# A nanobody against a pyridoxamine 5'-phosphate oxidase family protein

The target, a pyridoxamine 5'-phosphate oxidase family protein from Actinomycetes: MTSPPFDIDAFLGRPLTARVATDGPTVRPVWFLWEEGAFWILTGPWTKLFHRVSAEPRLALVVDVCDIDTGLVRQVIARGRAELVPFDVARGRRKLVRYLGPDESRWDARFVHYLRDDPQARGTVWLRLTPSSLTAHDLSYAVLEDAESTPTLLNLNG

The starting nanobody, numbered sequentially like the target: DVQLQESGGGSVQAGGSLTLSCTASGLFSKYYDMGWYRQAPGKERELIATITRRGSTDYKDSVQGRFIITRDNTGDNTKSTVTLQMNRLKPEDTAVYYCNTLELDTGRQTWGQGTRVTVSS

Every structure and outcome reported here is a computational prediction, not an experimental measurement.

## Round 1: S56G/L102F

In the starting design, the initial baseline, Ser56 of CDR2 hydrogen-bonded to the target's Asp117, and Leu102 of CDR3 packed against its Asp108, Arg110 and Phe111.

The variant scored far below the baseline and could not be placed reliably on the target. Glycine has no hydroxyl to offer Asp117, and phenylalanine may have crowded the leucine's site; either could have been responsible.

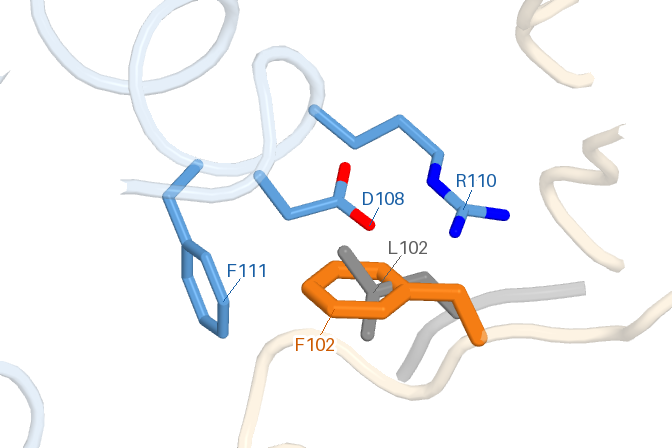
L102F near the target's Asp108, Arg110 and Phe111, with the old side chain gray, the new one orange and target residues blue. Throughout, dashed lines are the polar contacts of just the one model drawn; the text goes by what most predictions agree on, which may be fewer bonds.

## Round 2: Y31M/L102Q

Tyr31 of CDR1 rested against the target's Trp46, while the nanobody's Leu102 lay against Asp108, Arg110 and Phe111.

Predicted binding was greatly reduced, and no dependable complex emerged. Losing an aromatic partner for Trp46 and putting a polar amide beside Phe111 were both plausible costs.

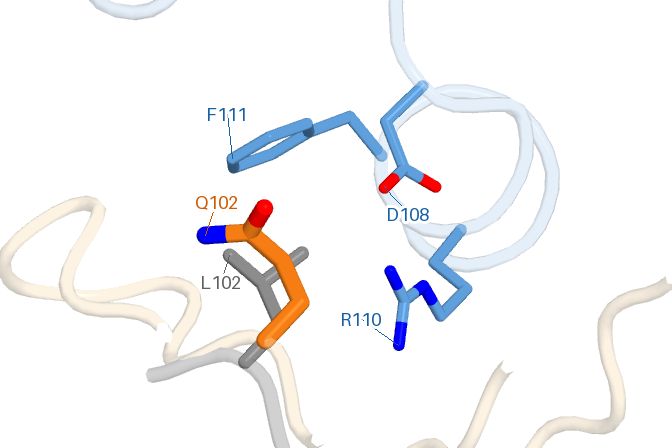
L102Q with the target's Asp108, Arg110 and Phe111.

## Round 3: L104V/T106M

In CDR3, Leu104 packed against the target's Phe111 and Tyr114. Thr106 touched the target's Val30 and made a backbone hydrogen bond to its Trp31.

The calculation disfavored this pair. Val104 kept the aromatic contacts and added Leu42, while Met106 spread over the target's Thr17, Pro29, Val30 and Trp31 without the hydrogen bond. The nanobody shifted: its Tyr32 gained contact with Trp46, but its Asp33 and Thr50 left Arg110. The new packing apparently did not repay these losses.

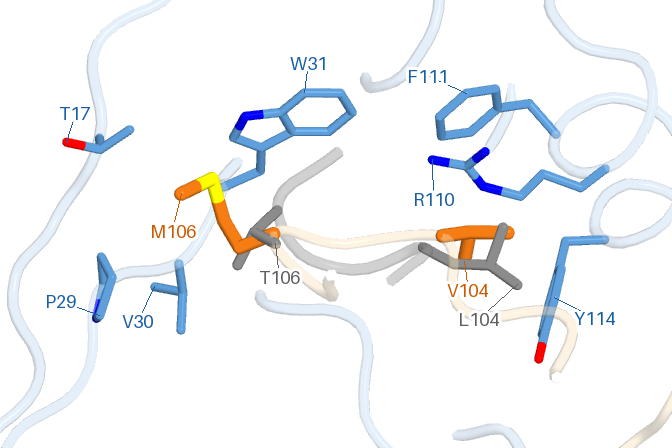
L104V/T106M among target residues including Pro29, Val30, Trp31, Phe111 and Tyr114.

## Round 4: Y31S/G107I

The nanobody's Tyr31 lay against the target's Trp46, and Gly107 of CDR3 only grazed the target's Trp31 and Phe111.

This was a much poorer predicted binder, with no trustworthy placement. Serine cannot replace a ring's packing surface, and a branched side chain at 107 may have restricted the loop.

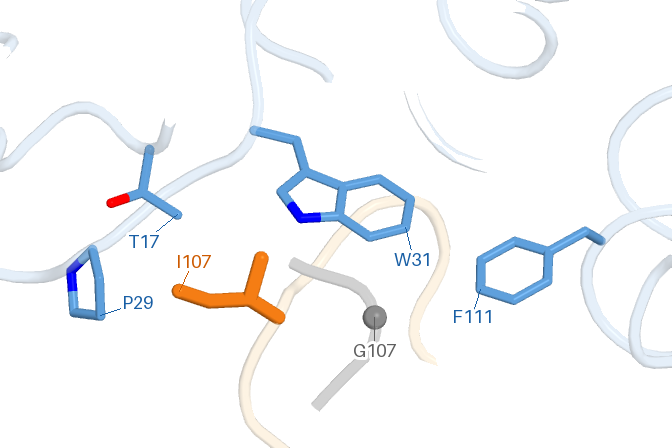
G107I beside the target's Thr17, Pro29, Trp31 and Phe111.

## Round 5: R54Q/N100I

Arg54 of CDR2 packed against the target's Arg122 despite their shared positive charge. Asn100 of CDR3 hydrogen-bonded to the target's Arg110.

The pair was strongly disfavored by the calculation, which left the binding geometry uncertain. Isoleucine's side chain cannot accept a hydrogen bond from arginine, a loss that may have outweighed any relief of repulsion at 54.

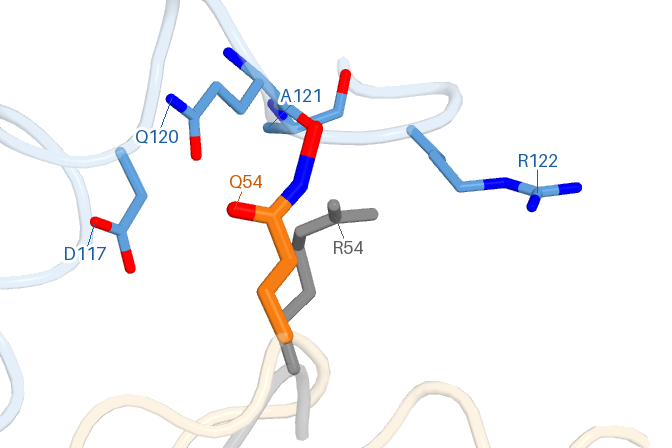
R54Q near the target's Asp117, Gln120, Ala121 and Arg122.

## Round 6: D58F/G107H

Asp58 of CDR2 sat against the target's Ala109 and His113, while the nanobody's Gly107 lay at the fringe of Trp31 and Phe111.

The variant fell far below the baseline in score, without a credible arrangement of the two chains. Both substitutions added rings, possibly more bulk than these sites could take.

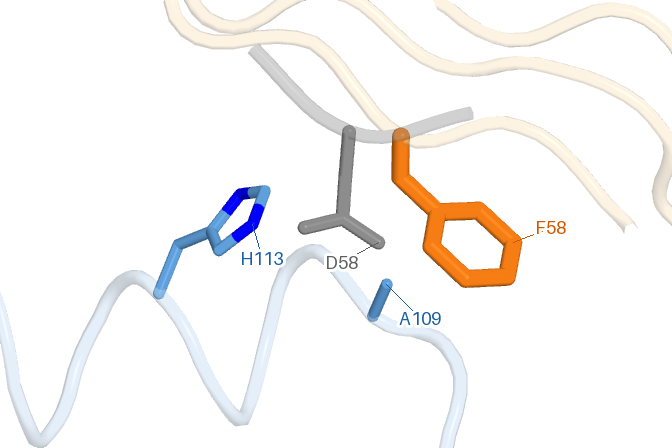
D58F alongside the target's Ala109 and His113.

## Round 7: L104A/T106I/G107T

These substitutions all fell in CDR3. Leu104 had packed on the target's Phe111 and Tyr114, Thr106 had touched Val30 and bonded to Trp31, and Gly107 had made only marginal contact.

Predicted binding was reduced, and the modelled complex was unreliable. Alanine probably covered the aromatic patch poorly, while adjacent branched residues may have strained the loop.

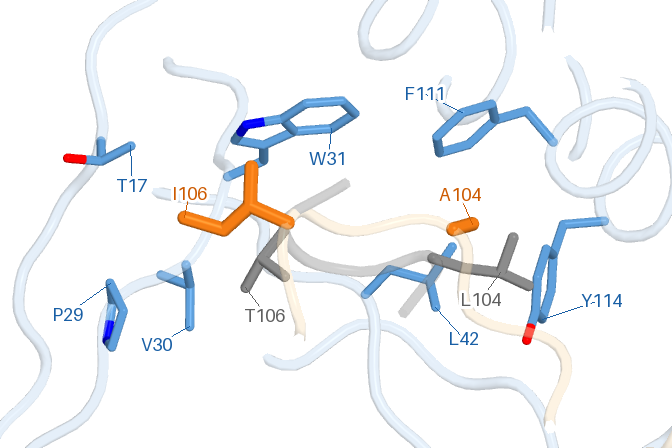
L104A/T106I with target residues including Val30, Trp31, Leu42, Phe111 and Tyr114.

## Round 8: R53E/T106G

Arg53 of CDR2 packed against the target's Trp46 and its like-charged Arg122. The nanobody's Thr106 contacted Val30 and Trp31.

The result was a far poorer predicted binder whose position on the target was unresolved. Charge alone would favor glutamate near Arg122, so its geometry may have been unsuitable, or glycine may have loosened CDR3.

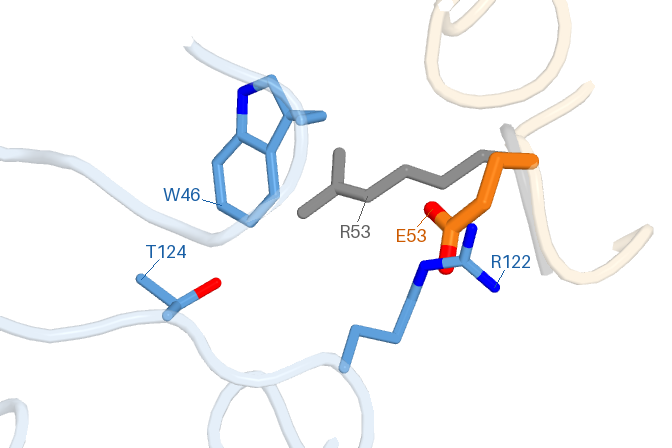
R53E, overlaid on the baseline's pose, with the target's Trp46, Arg122 and Thr124.

## Round 9: T52M/S56T/T106S

In CDR2, Thr52 touched the target's His113 and Ser56 bonded to its Asp117. In CDR3, Thr106 met Val30 and Trp31.

This variant scored above the baseline and replaced it. Met52 reached Arg110 as well as His113, and Thr56 kept the Asp117 hydrogen bond while adding packing on His113. Ser106 gave up Val30 but preserved the backbone bond to Trp31. Fuller coverage of the target's helix with the hydrogen bonds intact was a likely benefit, though no substitution was tested alone.

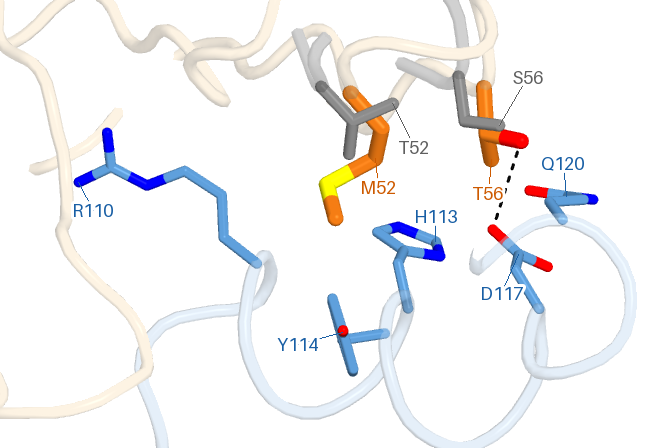
T52M/S56T facing the target's Arg110, His113, Tyr114 and Asp117.

## Round 10: R53D/R108E

In the new baseline, the nanobody's Arg53 packed on the target's Trp46, and its CDR3 residue Arg108 just brushed Pro29.

Predicted binding improved, and both substitutions were carried forward. Asp53 traded the Trp46 contact for packing and a salt bridge with Arg122, Glu108 remained peripheral, and the nanobody's Phe28 gained contact with the target's Thr47. The salt bridge was the most evident explanation. Glutamate at 53 had fared differently in round 8, but with another background and partner substitution, so side-chain length need not have been the cause.

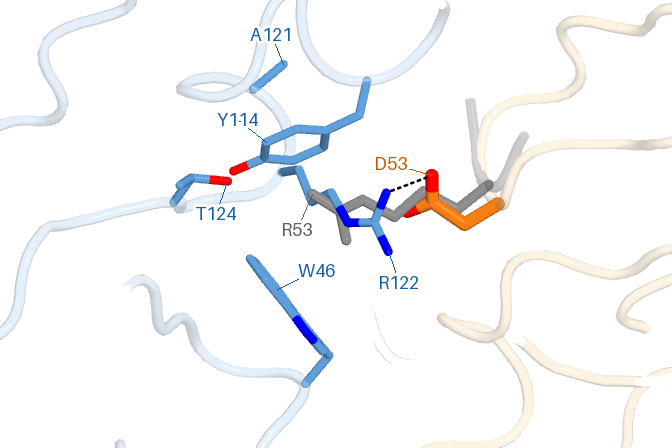
R53D near the target's Trp46, Tyr114, Ala121 and Arg122.

## Round 11: D33P/E103R

Asp33 of CDR1 now packed on the target's Arg110, made a backbone hydrogen bond to it and formed a salt bridge with Arg122. Glu103 of CDR3 had no persistent target contact.

The calculation favored the variant, which became the baseline. Pro33 kept only the packing on Arg110, and Arg103 came near the target's like-charged Arg28. These contacts did not explain the gain, although proline may have steadied CDR1.

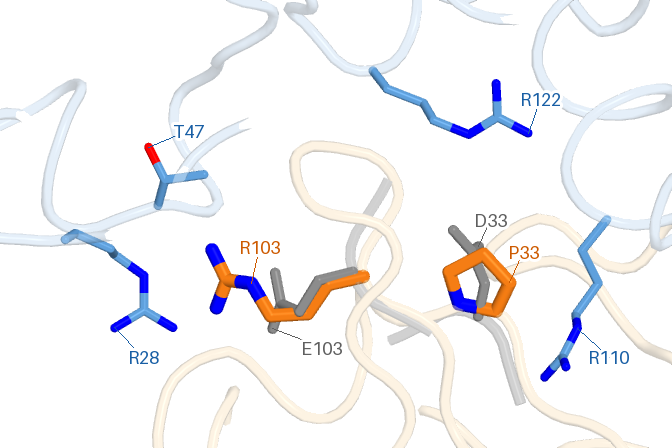
D33P/E103R with the target's Arg28, Thr47, Arg110 and Arg122.

## Round 12: P33S/D105E

The nanobody's Pro33 rested on Arg110. Asp105 of CDR3 packed against the target's Leu42 and shared a backbone-to-backbone hydrogen bond with its Trp31.

This pair scored below the baseline. Yet Ser33 kept the packing and restored a backbone bond to Arg110, Glu105 retained the aspartate's contacts, and the nanobody's Asp1 gained a salt bridge with the target's Lys48. The contacts left the decline unexplained; lost proline rigidity or a poorer fit of the longer acid might have contributed.

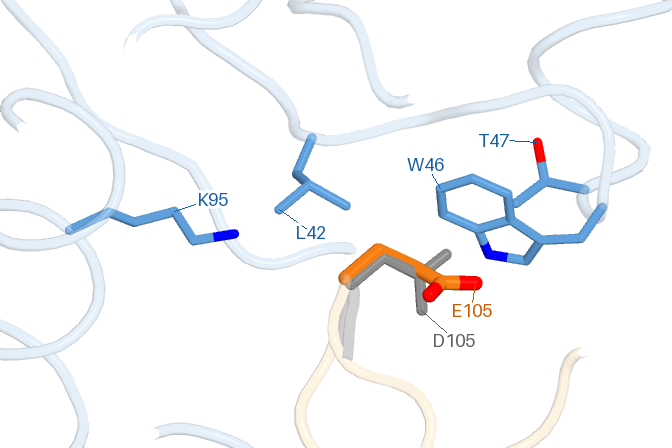
D105E near the target's Leu42, Trp46, Thr47 and Lys95.

## Round 13: Y31K/G107Q

The nanobody's Tyr31 still packed on Trp46, and its Gly107 lightly touched the target's Trp31 and Phe111.

Predicted binding dropped sharply. Lys31 hardly reached Trp46. Gln107 packed on the target's Trp31 and bonded to its backbone, but the nanobody's Ser106 lost its own bond there, and Phe28 left Thr47. The glutamine thus seemed to exchange one hydrogen bond for another while CDR1 packing deteriorated.

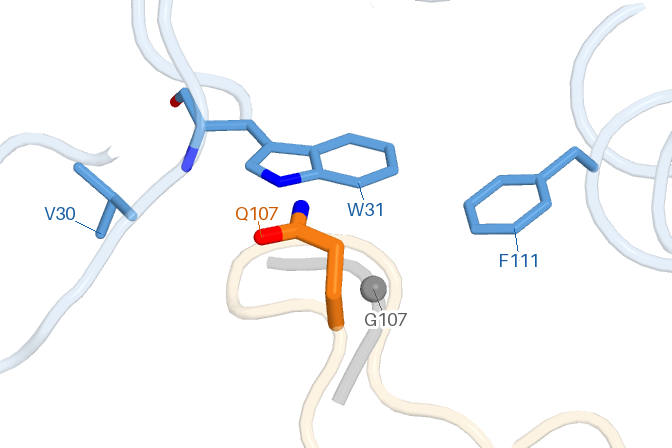
G107Q beside the target's Val30, Trp31 and Phe111.

## Round 14: T101R/L104M

Within CDR3, Thr101 made glancing contact with the target's Arg110, and Leu104 packed against Phe111 and Tyr114.

The variant was a better predicted binder and took over as the baseline. Arg101 stayed marginal, Met104 kept the same aromatic partners, and the nanobody's Tyr32 gained a hydrogen bond to the backbone of Trp46. Flexible methionine may have fitted the rings better than leucine or the shorter residues tried earlier, but its effect could not be separated from that of Arg101.

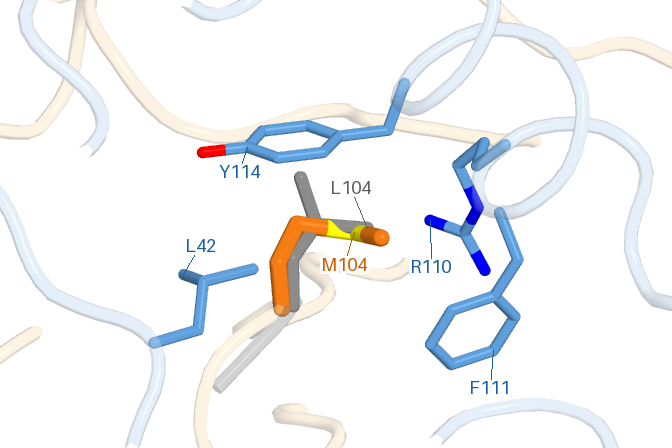
L104M with the target's Leu42, Arg110, Phe111 and Tyr114.

## Round 15: T57L/D105Y

Thr57 of CDR2 scarcely touched the target's His113. The nanobody's Asp105 lay against Leu42, its backbone paired with that of the target's Trp31.

The calculation strongly disfavored the pair and found no convincing complex. A bulky tyrosine may have disrupted the backbone pairing, though an effect of Leu57 on CDR2 could not be excluded.

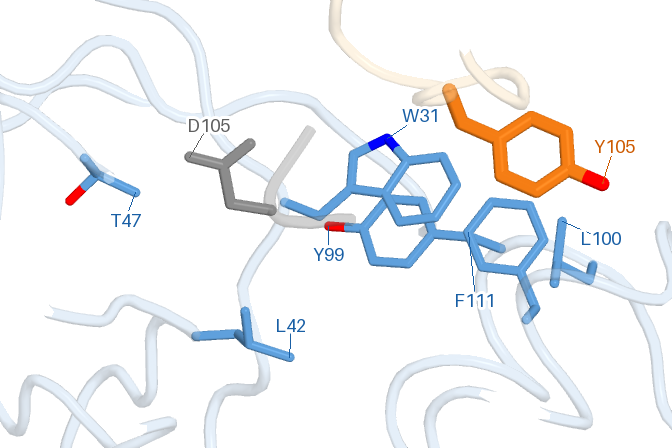
D105Y, overlaid on the baseline's pose, among target residues including Trp31, Leu42, Thr47 and Phe111.

## The resulting design

The round 14 design was the best overall, scoring far above the start with a confidently predicted interface. It carried D33P/T52M/R53D/S56T/T101R/E103R/L104M/T106S/R108E.

Its sequence: DVQLQESGGGSVQAGGSLTLSCTASGLFSKYYPMGWYRQAPGKERELIATIMDRGTTDYKDSVQGRFIITRDNTGDNTKSTVTLQMNRLKPEDTAVYYCNRLRMDSGEQTWGQGTRVTVSS

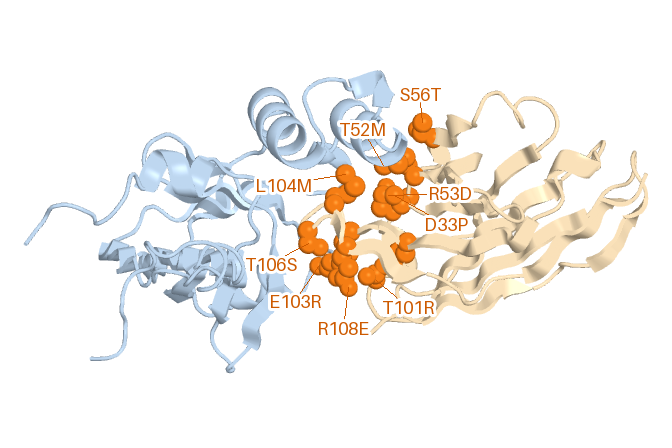
The final complex, with the target pale blue, the nanobody pale orange and side chains that differ from the start as orange spheres.

## What the target asks of a binder

The predictions favor close coverage of the target's helical surface from Arg110 to Tyr114. The nanobody's Leu102 and Met104 supplied flexible or moderately sized hydrophobic side chains against Phe111, with Met104 and Met52 covering Tyr114. Pro33, Thr50 and Met52 packed around the target's Arg110, while Asn100 hydrogen-bonded to it.

Around this center, the predictions favor compact polar partners: aspartate at nanobody position 53 for the target's Arg122, threonine at 56 for Asp117, and aspartate at 58 for His113. The target's Trp46 appears to want aromatic neighbors, here Phe28 and Tyr31, and its Trp31 suits backbone hydrogen bonds from a snug Asp105–Ser106–Gly107 segment.

The calculations argue against replacing the nanobody's Tyr31, Asn100 or Leu102, shortening 104, enlarging 105 through 107, or putting glycine at 56 or 106. Because substitutions always came in groups, these are patterns rather than isolated effects. Added contacts were not sufficient in themselves, particularly when they came at the expense of existing ones.